# Fitting a nanobody to a pneumococcal phosphate transporter

A helical surface that mixes greasy side chains with acidic ones poses a chemical problem: a binder must cover the hydrocarbon without stranding polar groups away from water. The target here is a sodium-dependent phosphate transporter from *Streptococcus pneumoniae*, possibly just one domain of it, and the binder is a nanobody. All structures and effects on binding are computed by a predictive model, and none is measured.

Target sequence: MHLGNYAAKAFDLSYKYIIDLDEKVAEKGHKTEEAINTIDEQLTRYLIALSSEALSQKESEVLTNILDSSRDLERIGDHTEALLNLTDYLQRKNVEFSDAALKELEEVYRQTSDFIKDALDSVENNDIEKARSLVERHEAINKIERVLRKTHIKRLNKGECSTQAGVNFIDIISHYTRVSDHAMNLAEKVFAEQI

Starting nanobody: QVKLEESGGGLVQAGRSLRLSCAASEHLTSLQIIGWFRQAPGKERESVAVIWNEIDSISYADSVKGRFTISRDNAKKTLYLQMNSLKPEDTAVYYCAALKGLVFFDLSWGQGTQVTVSS

Backbone model:
Amino acid sequence: MHLGNYAAKAFDLSYKYIIDLDEKVAEKGHKTEEAINTIDEQLTRYLIALSSEALSQKESEVLTNILDSSRDLERIGDHTEALLNLTDYLQRKNVEFSDAALKELEEVYRQTSDFIKDALDSVENNDIEKARSLVERHEAINKIERVLRKTHIKRLNKGECSTQAGVNFIDIISHYTRVSDHAMNLAEKVFAEQI
Amino acid sequence: QVKLEESGGGLVQAGRSLRLSCAASEHLTSLQIIGWFRQAPGKERESVAVIWNEIDSISYADSVKGRFTISRDNAKKTLYLQMNSLKPEDTAVYYCAALKGLVFFDLSWGQGTQVTVSS
């Protein structure tokens, strides 16, 4: 299993934990994040060894691309870890989301999860057309976040949810858009010329 | 994950030659970076000879240029290191390593083979 699959899995586990509040899901999520960190450490040692002698311009560019991609995948892992910790906080404070909020979360989760997997697939297969098609879907996810932010502000104003529920819901969907940003960065490398 | 197994190490007198082999579980052309590394006692692991498949480049450490040659037999899925004019400072554990996927980082190391060069 490679680093991208760990990142996608960690994201799915972060959503599952929000929904079922099962400590076994949280434990699996944290172990997946540990695997991401372990792979990153192994990669760092390899890059240090590769650069023990001076590298050519082209060799240095290869290393830079490795570092950039690894950073984006690590950032996805960081956001999923933050989501696991946020869910622990919500559970400790007995914060509950309305049925309407949970339905909205499921819809944005599915779009974000599918987007991550399609971005990774485009990179794995060097599928330029698929990668390019993700630009509009990325913009659609960002628009959904803006709409949901406004919706939740209105619910707060009408007393239809607690302040903690509204603010933390907005925080969750903000994490989702950051995750989609990092996945888009990976896909952009497929259709961006580097020459 | 690519599996790598080194062989051919041993004790050899200075000025002599030795050939290392690394058997891979995959075709070498499917690996983006493959090469030889070494670690002497008390020192950091360093690159010795590396093939950069995507950019058709081969790099050598300055200390081994002209003496060592990296090569491959794609049919046998085997990477070689020909080490000529060996010196005592070449004494180290030699590792084969491969990186598959420049974005997804499928990194593999061999277990290592000891090369000892006596004066």
């Amino acid at each position: 299993m490679h680093l991208g699959n760990y990142a996608a899995k960690a994201f799915d586990l972060s959503y599952k934990y929000i929904i079922d509040l099962d400590e076994k899901v949280a434990e699996k999520g944290h172990k997946t994040e540990e695997a991401i960190n372990t792979i990153d450490e192994q990669l760092t040692r390899y890059l240090i060894a590769l650069s023990s002698e001076a590298l050519s311009q082209k060799e240095s560019e290869v290393l830079t691309n490795i570092l950039d991609s690894s950073r984006d995948l690590e950032r996805i892992g960081d956001h999923t870890e933050a989501l696991l910790n946020l869910t622990d906080y919500l559970q400790r404070k007995n914060v509950e989301f309305s049925d309407a909020a949970l339905k909205e979360l499921e819809e944005v989760y599915r779009q974000t999860s599918d987007f991550i997997k399609d971005a990774l697939d485009s990179v794995e297969n060097n599928d330029i057309e698929k990668a390019r098609s993700l630009v509009e879907r990325h913009e659609a996810i960002n628009k959904i976040e803006r709409v949901l932010r406004k919706t939740h502000i209105k619910r707060l104003n009408k007393g239809e949810c607690s302040t903690q529920a509204g603010v933390n819901f907005i925080d969750i969907i903000s994490h989702y858009t950051r995750v989609s940003d990092h996945a888009m960065n990976l896909a952009e490398k497929v259709f961006a010329e580097q020459i | 994950q690519v599996k790598l197994e080194e062989s051919g190490g041993g004790l050899v007198q200075a000025g002599r030659s030795l050939r290392l082999s690394c058997a891979a579980s995959e075709h070498l052309t499917s690996l983006q970076i493959i090469g030889w590394f070494r670690q002497a006692p008390g020192k950091e692991r360093e690159s010795v000879a590396v093939i950069w498949n995507e950019i058709d480049s081969i790099s050598y450490a300055d200390s081994v240029k002209g003496r060592f040659t990296i090569s491959r037999d794609n049919a046998k899925k085997t990477l070689y290191l020909q080490m000529n004019s060996l010196k005592p400072e070449d004494t180290a554990v030699y590792y084969c390593a491969a990186l598959k996927g420049l974005v997804f980082f499928d990194l593999s190391w061999g277990q290592g083979t000891q090369v000892t060069v006596s004066s």

Residues are numbered sequentially along each chain, without an antibody numbering scheme. Each candidate makes one substitution in the best design so far and is compared with it.

## 1. L107S

The binder's L107, in CDR3, rests against target Q42 and Y46. With serine there, predicted binding is about the same, and leucine stays. Serine still touches Y46 and hydrogen-bonds to the backbone of Q42, which may offset the loss of bulk.

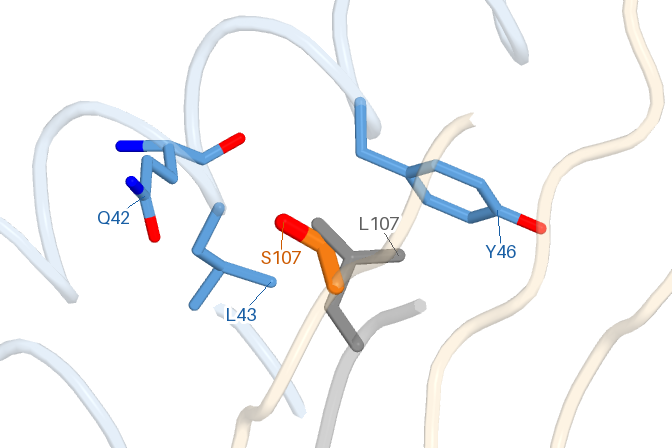
L107S beside target Q42, L43 and Y46, with the old side chain gray, the new one orange and target residues blue. The close-ups each come from a single predicted structure, whose polar contacts are dashed; the discussion ignores those that don't recur across predictions.

## 2. W52F

In CDR2, W52 lies across target L50, L55, E59 and V62. Phenylalanine comes out level in the prediction, so tryptophan is kept. The smaller ring trades target L50 for L63, apparently covering this largely nonpolar patch equally well.

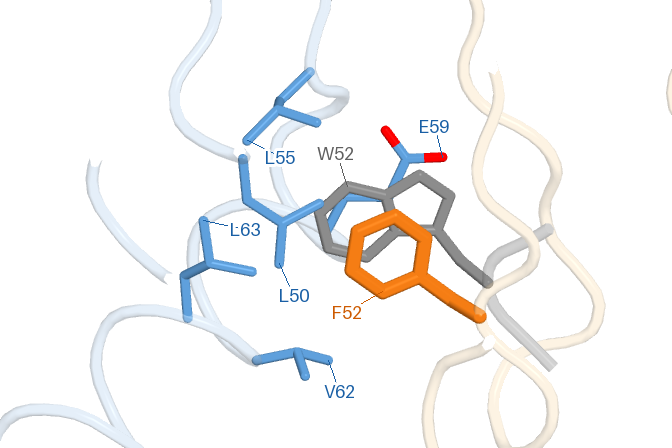
W52F with target L50, L55, E59, V62 and L63.

## 3. L102I

CDR3 residue L102 contacts target V62 and I66. Its isomer leaves the modelled interaction essentially unchanged and is not adopted. Isoleucine keeps only I66, which the binder's L99 now also reaches, so hydrophobic contact seems merely redistributed.

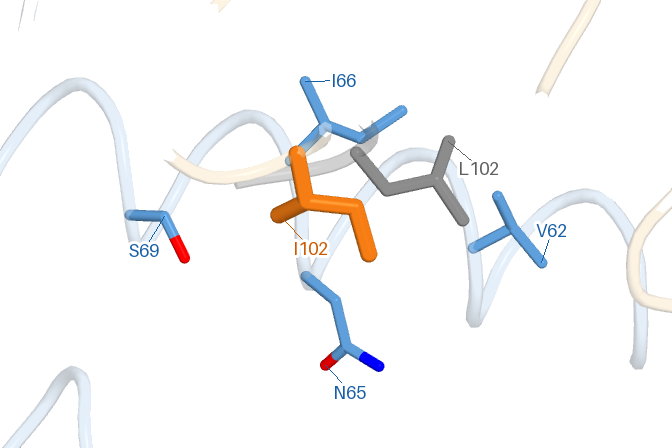
L102I with target V62, N65, I66 and S69.

## 4. W52H

Histidine now replaces the tryptophan that covers target L50, L55, E59 and V62. This candidate falls far behind in the prediction and is discarded. The model cannot place it reliably, so there are no contacts to interpret. Since phenylalanine is tolerated, histidine is plausibly too small and polar for the patch.

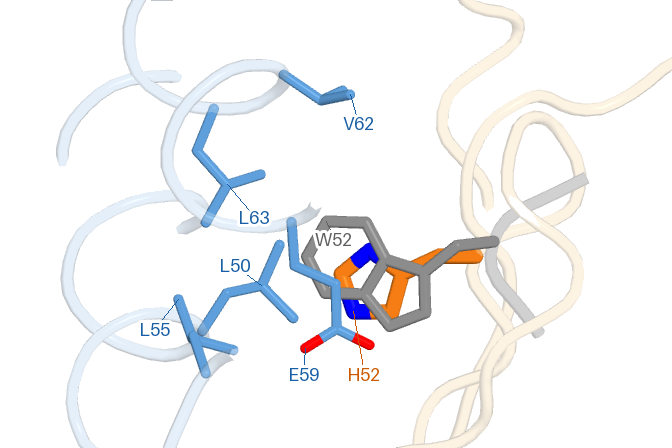
W52H with target L50, L55, E59, V62 and L63.

## 5. F104Y

F104 in CDR3 touches target H2, G4, L120, V123 and E124, and its backbone hydrogen-bonds to that of L3. The tyrosine candidate is predicted to bind more tightly and becomes the best design so far.

The ring gives up target V123 and reaches N5. Nearby, the binder's V103 gains a backbone bond with target G4 and contact with L120, while its L102 leaves target I66 and bonds through its backbone to E124. A polar tip probably suits the surroundings of N5 and helps the loop settle.

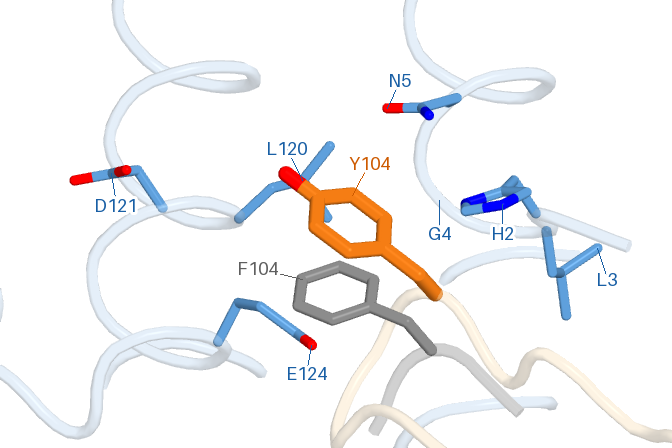
F104Y with target H2, L3, G4, N5, L120 and E124.

## 6. L102R

The binder's L102 now sits against target V123, with its backbone bonded to E124. With arginine, the modelled interaction gets stronger, and the substitution is carried forward.

Arginine retains those contacts and also lies along target E124 and N126. Its length and positive charge may suit this polar, acidic edge in a way that leucine and isoleucine cannot, although no salt bridge is evident.

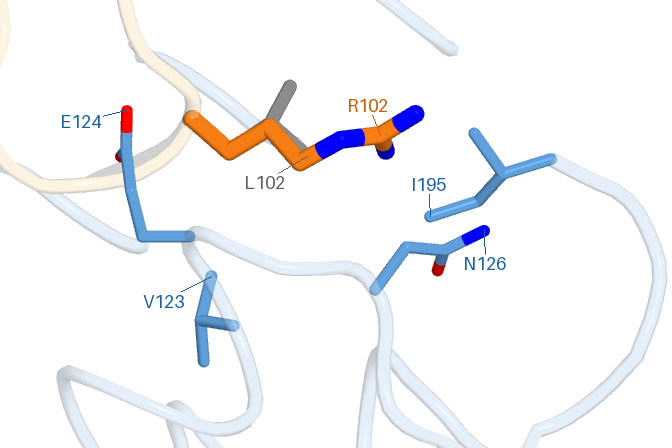
L102R with target V123, E124, N126 and I195.

## 7. F105Y

F105 in CDR3 nestles among target L3, L43, I66, S69 and L73. Tyrosine is neither superior nor inferior by the score, and phenylalanine remains. The neighbors are identical, and the hydroxyl appears to find no partner that would reward it.

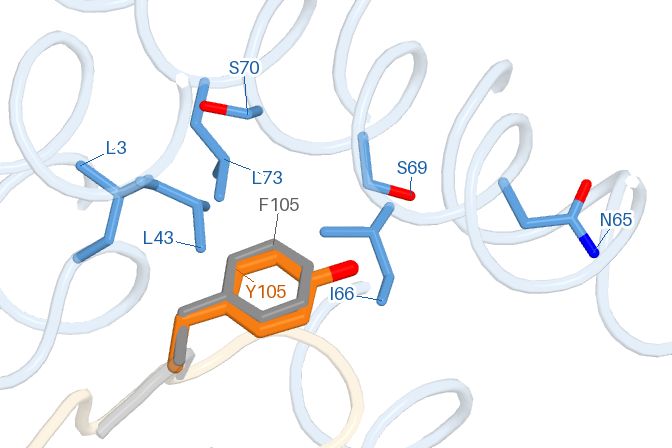
F105Y with target L3, L43, I66, S69, S70 and L73.

## 8. I58L

CDR2 residue I58 only grazes target E59. Leucine makes no appreciable difference to the prediction and is set aside. It is just as peripheral, which likely explains the indifference.

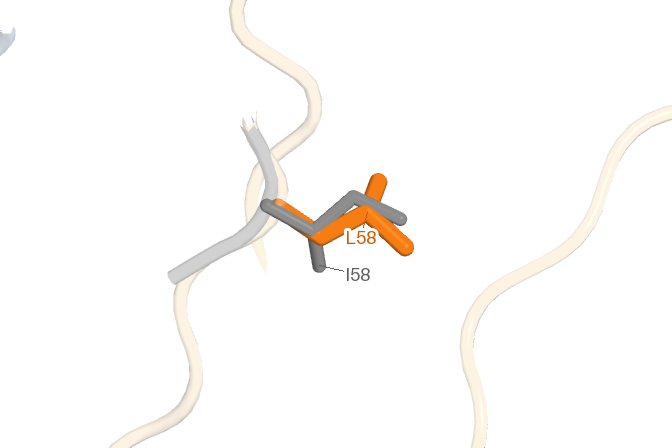
I58L, with no target residue near enough to be drawn.

## 9. S57D

S57 in CDR2 hydrogen-bonds to target E59. The aspartate candidate roughly ties in predicted binding, so serine stays. The bond gives way to a pairing of like charges, and the contacts do not explain why this costs so little.

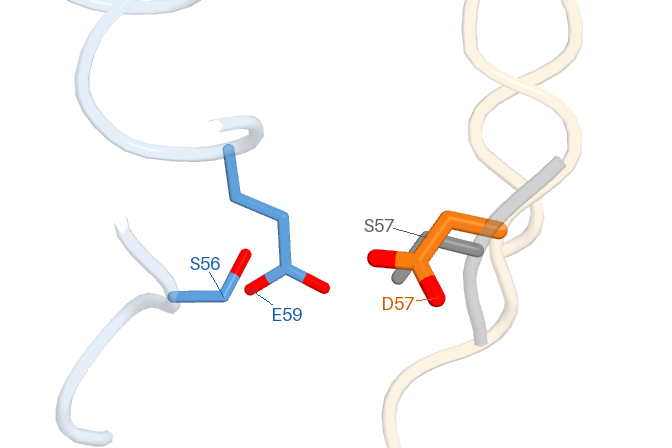
S57D with target S56 and E59.

## 10. G101S

G101 in CDR3 makes only glancing contact with target E124. Adding a serine side chain yields a candidate predicted to bind more weakly, and glycine is retained.

Serine does hydrogen-bond to E124, but the binder's R102 and V103 lose their backbone bonds to that residue, and V103 leaves target L73. The binder's E54 also approaches the like-charged target E193. Glycine may allow a loop shape worth more than the new bond.

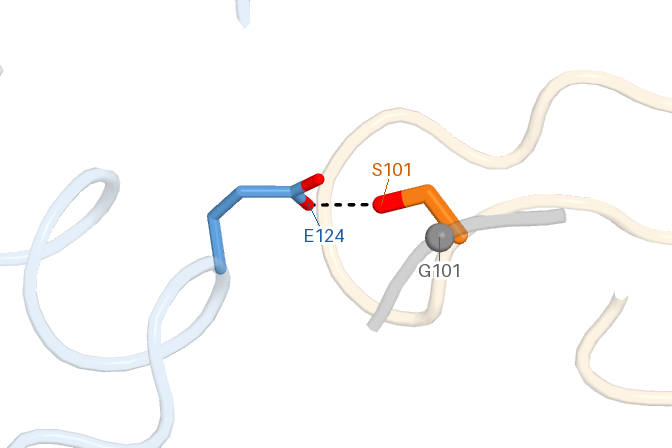
G101S with target E124.

## 11. L99A

L99 in CDR3 spans target L43, Y46 and I66. The alanine candidate is inferior by the score and is dropped.

Alanine reaches only Y46. Although the binder's L107 picks up target L43, its V103 loses target L186 and its F105 loses target L73. Leucine's bulk seems both to cover hydrophobic surface and to brace the loop.

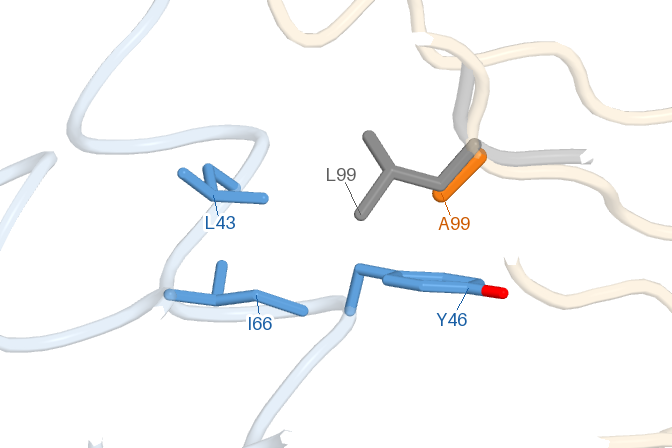
L99A with target L43, Y46 and I66.

## 12. Y104Q

The binder's Y104 contacts target H2, G4, N5, L120 and E124, with a backbone bond to L3. Glutamine comes out ahead in the prediction, giving a new best design so far.

It keeps the L3 bond and adds hydrogen bonds to the target's G4 and N5 backbone and N5 side chain. These apparently outweigh its lost contact with target L120 and that of the binder's F105 with L3. Together with the tyrosine result, this suggests that polarity matters more here than an aromatic ring.

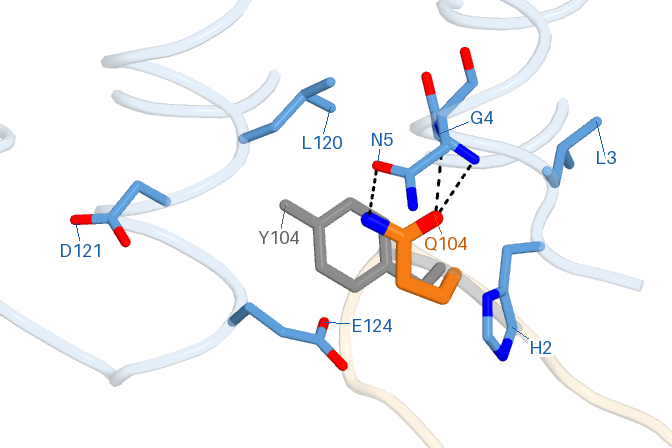
Y104Q with target H2, L3, G4, N5, L120 and E124.

## 13. S57N

Asparagine replaces S57, the binder's hydrogen-bond partner for target E59. Predicted binding holds steady, and serine is kept. The amide preserves the bond, but since aspartate does as well without it, that bond probably contributes little.

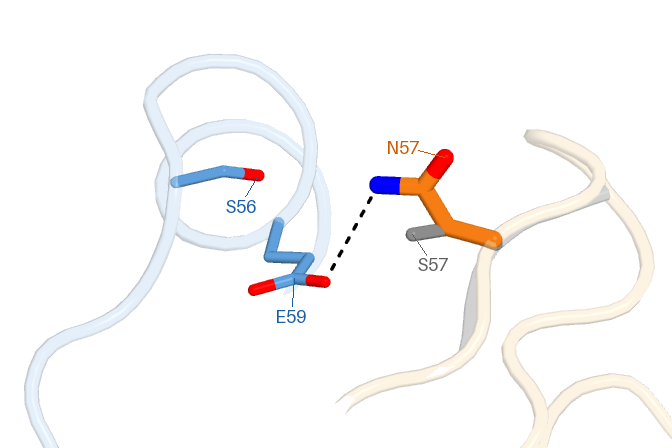
S57N with target S56 and E59.

## 14. D106M

D106 in CDR3 leans on target H2. The modelled interaction is about as strong with methionine, which is not taken up. It too touches only H2, suggesting that charge matters little at this position.

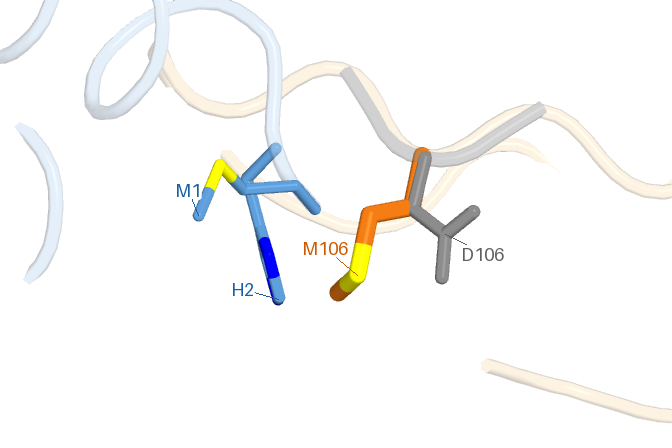
D106M with target M1 and H2.

## 15. V103P

V103 in CDR3 fits against target L73, L120, V123, E124 and L186, while its backbone bonds to G4 and E124. With proline, the modelled interaction gets weaker, so valine stays.

Proline keeps the G4 bond but loses L73, L186 and the bond to E124. The binder's R102 also loses its hydrogen bonds to target E124 and its contact with N126. Proline has no backbone NH to donate and restricts the chain, which likely unsettles this stretch.

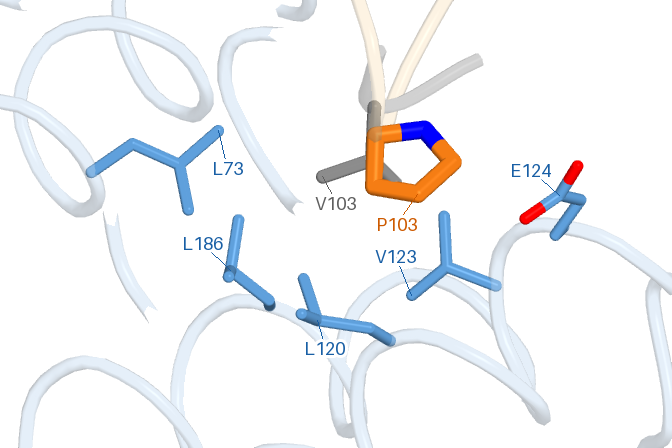
V103P with target L73, L120, V123, E124 and L186.

## 16. F105L

The binder's F105 now contacts target L43, I66, S69, S70 and L73. Leucine finishes about even in the prediction and does not displace it. The smaller side chain keeps L43, I66 and S70; with tyrosine also tolerated, a sizeable hydrophobic group seems sufficient.

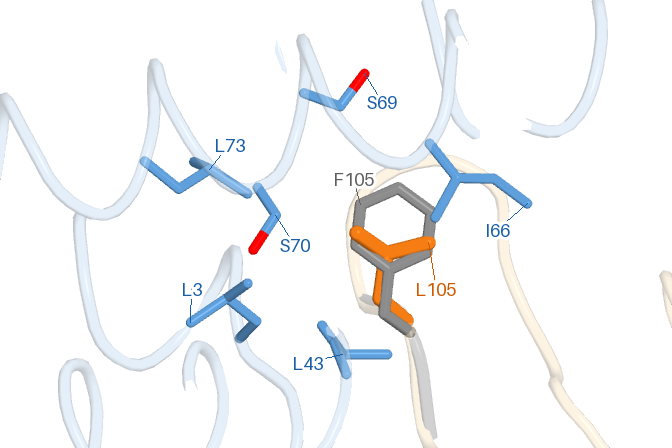
F105L with target L3, L43, I66, S69, S70 and L73.

## The resulting design

Best overall sequence: QVKLEESGGGLVQAGRSLRLSCAASEHLTSLQIIGWFRQAPGKERESVAVIWNEIDSISYADSVKGRFTISRDNAKKTLYLQMNSLKPEDTAVYYCAALKGRVQFDLSWGQGTQVTVSS

This design carries L102R and F104Q, the latter reached through tyrosine. It comes out far ahead of the starting nanobody in the prediction, and its interface is modelled with confidence.

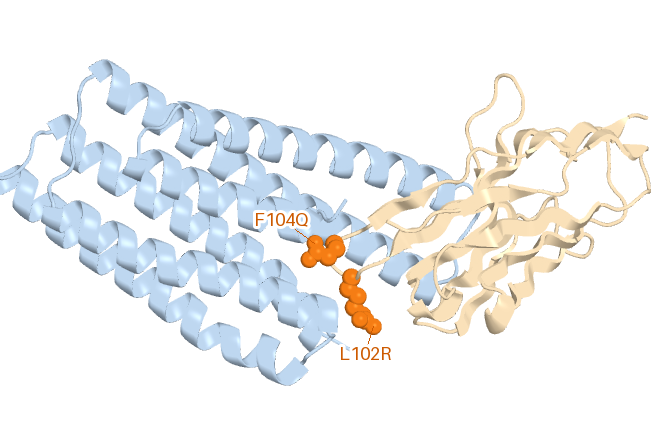
The final complex, with the target pale blue, the binder pale orange and side chains that differ from the start as orange spheres.

## What this target wants

The predictions favor hydrophobic coverage bordered by well-placed polar groups. On the binder, that means a large, mostly nonpolar ring at 52 over target L55 and V62, leucine at 99 against L43 and Y46, valine at 103 near L73 and L186, and a bulky hydrophobe at 105 beside L43 and I66. Framework residues F37, S47 and W109 also meet the target between Y46 and S52, though their contribution is untested.

The predicted gains come from CDR3: glutamine at 104 to hydrogen-bond with target G4 and N5, and arginine at 102 along V123, E124 and N126. Binder positions 57, 58, 106 and 107 tolerate the substitutions tried.

The predictions disfavor histidine at 52, shrinking 99 to alanine, and changes such as serine at 101 or proline at 103 that cost the loop its backbone bonds to target E124.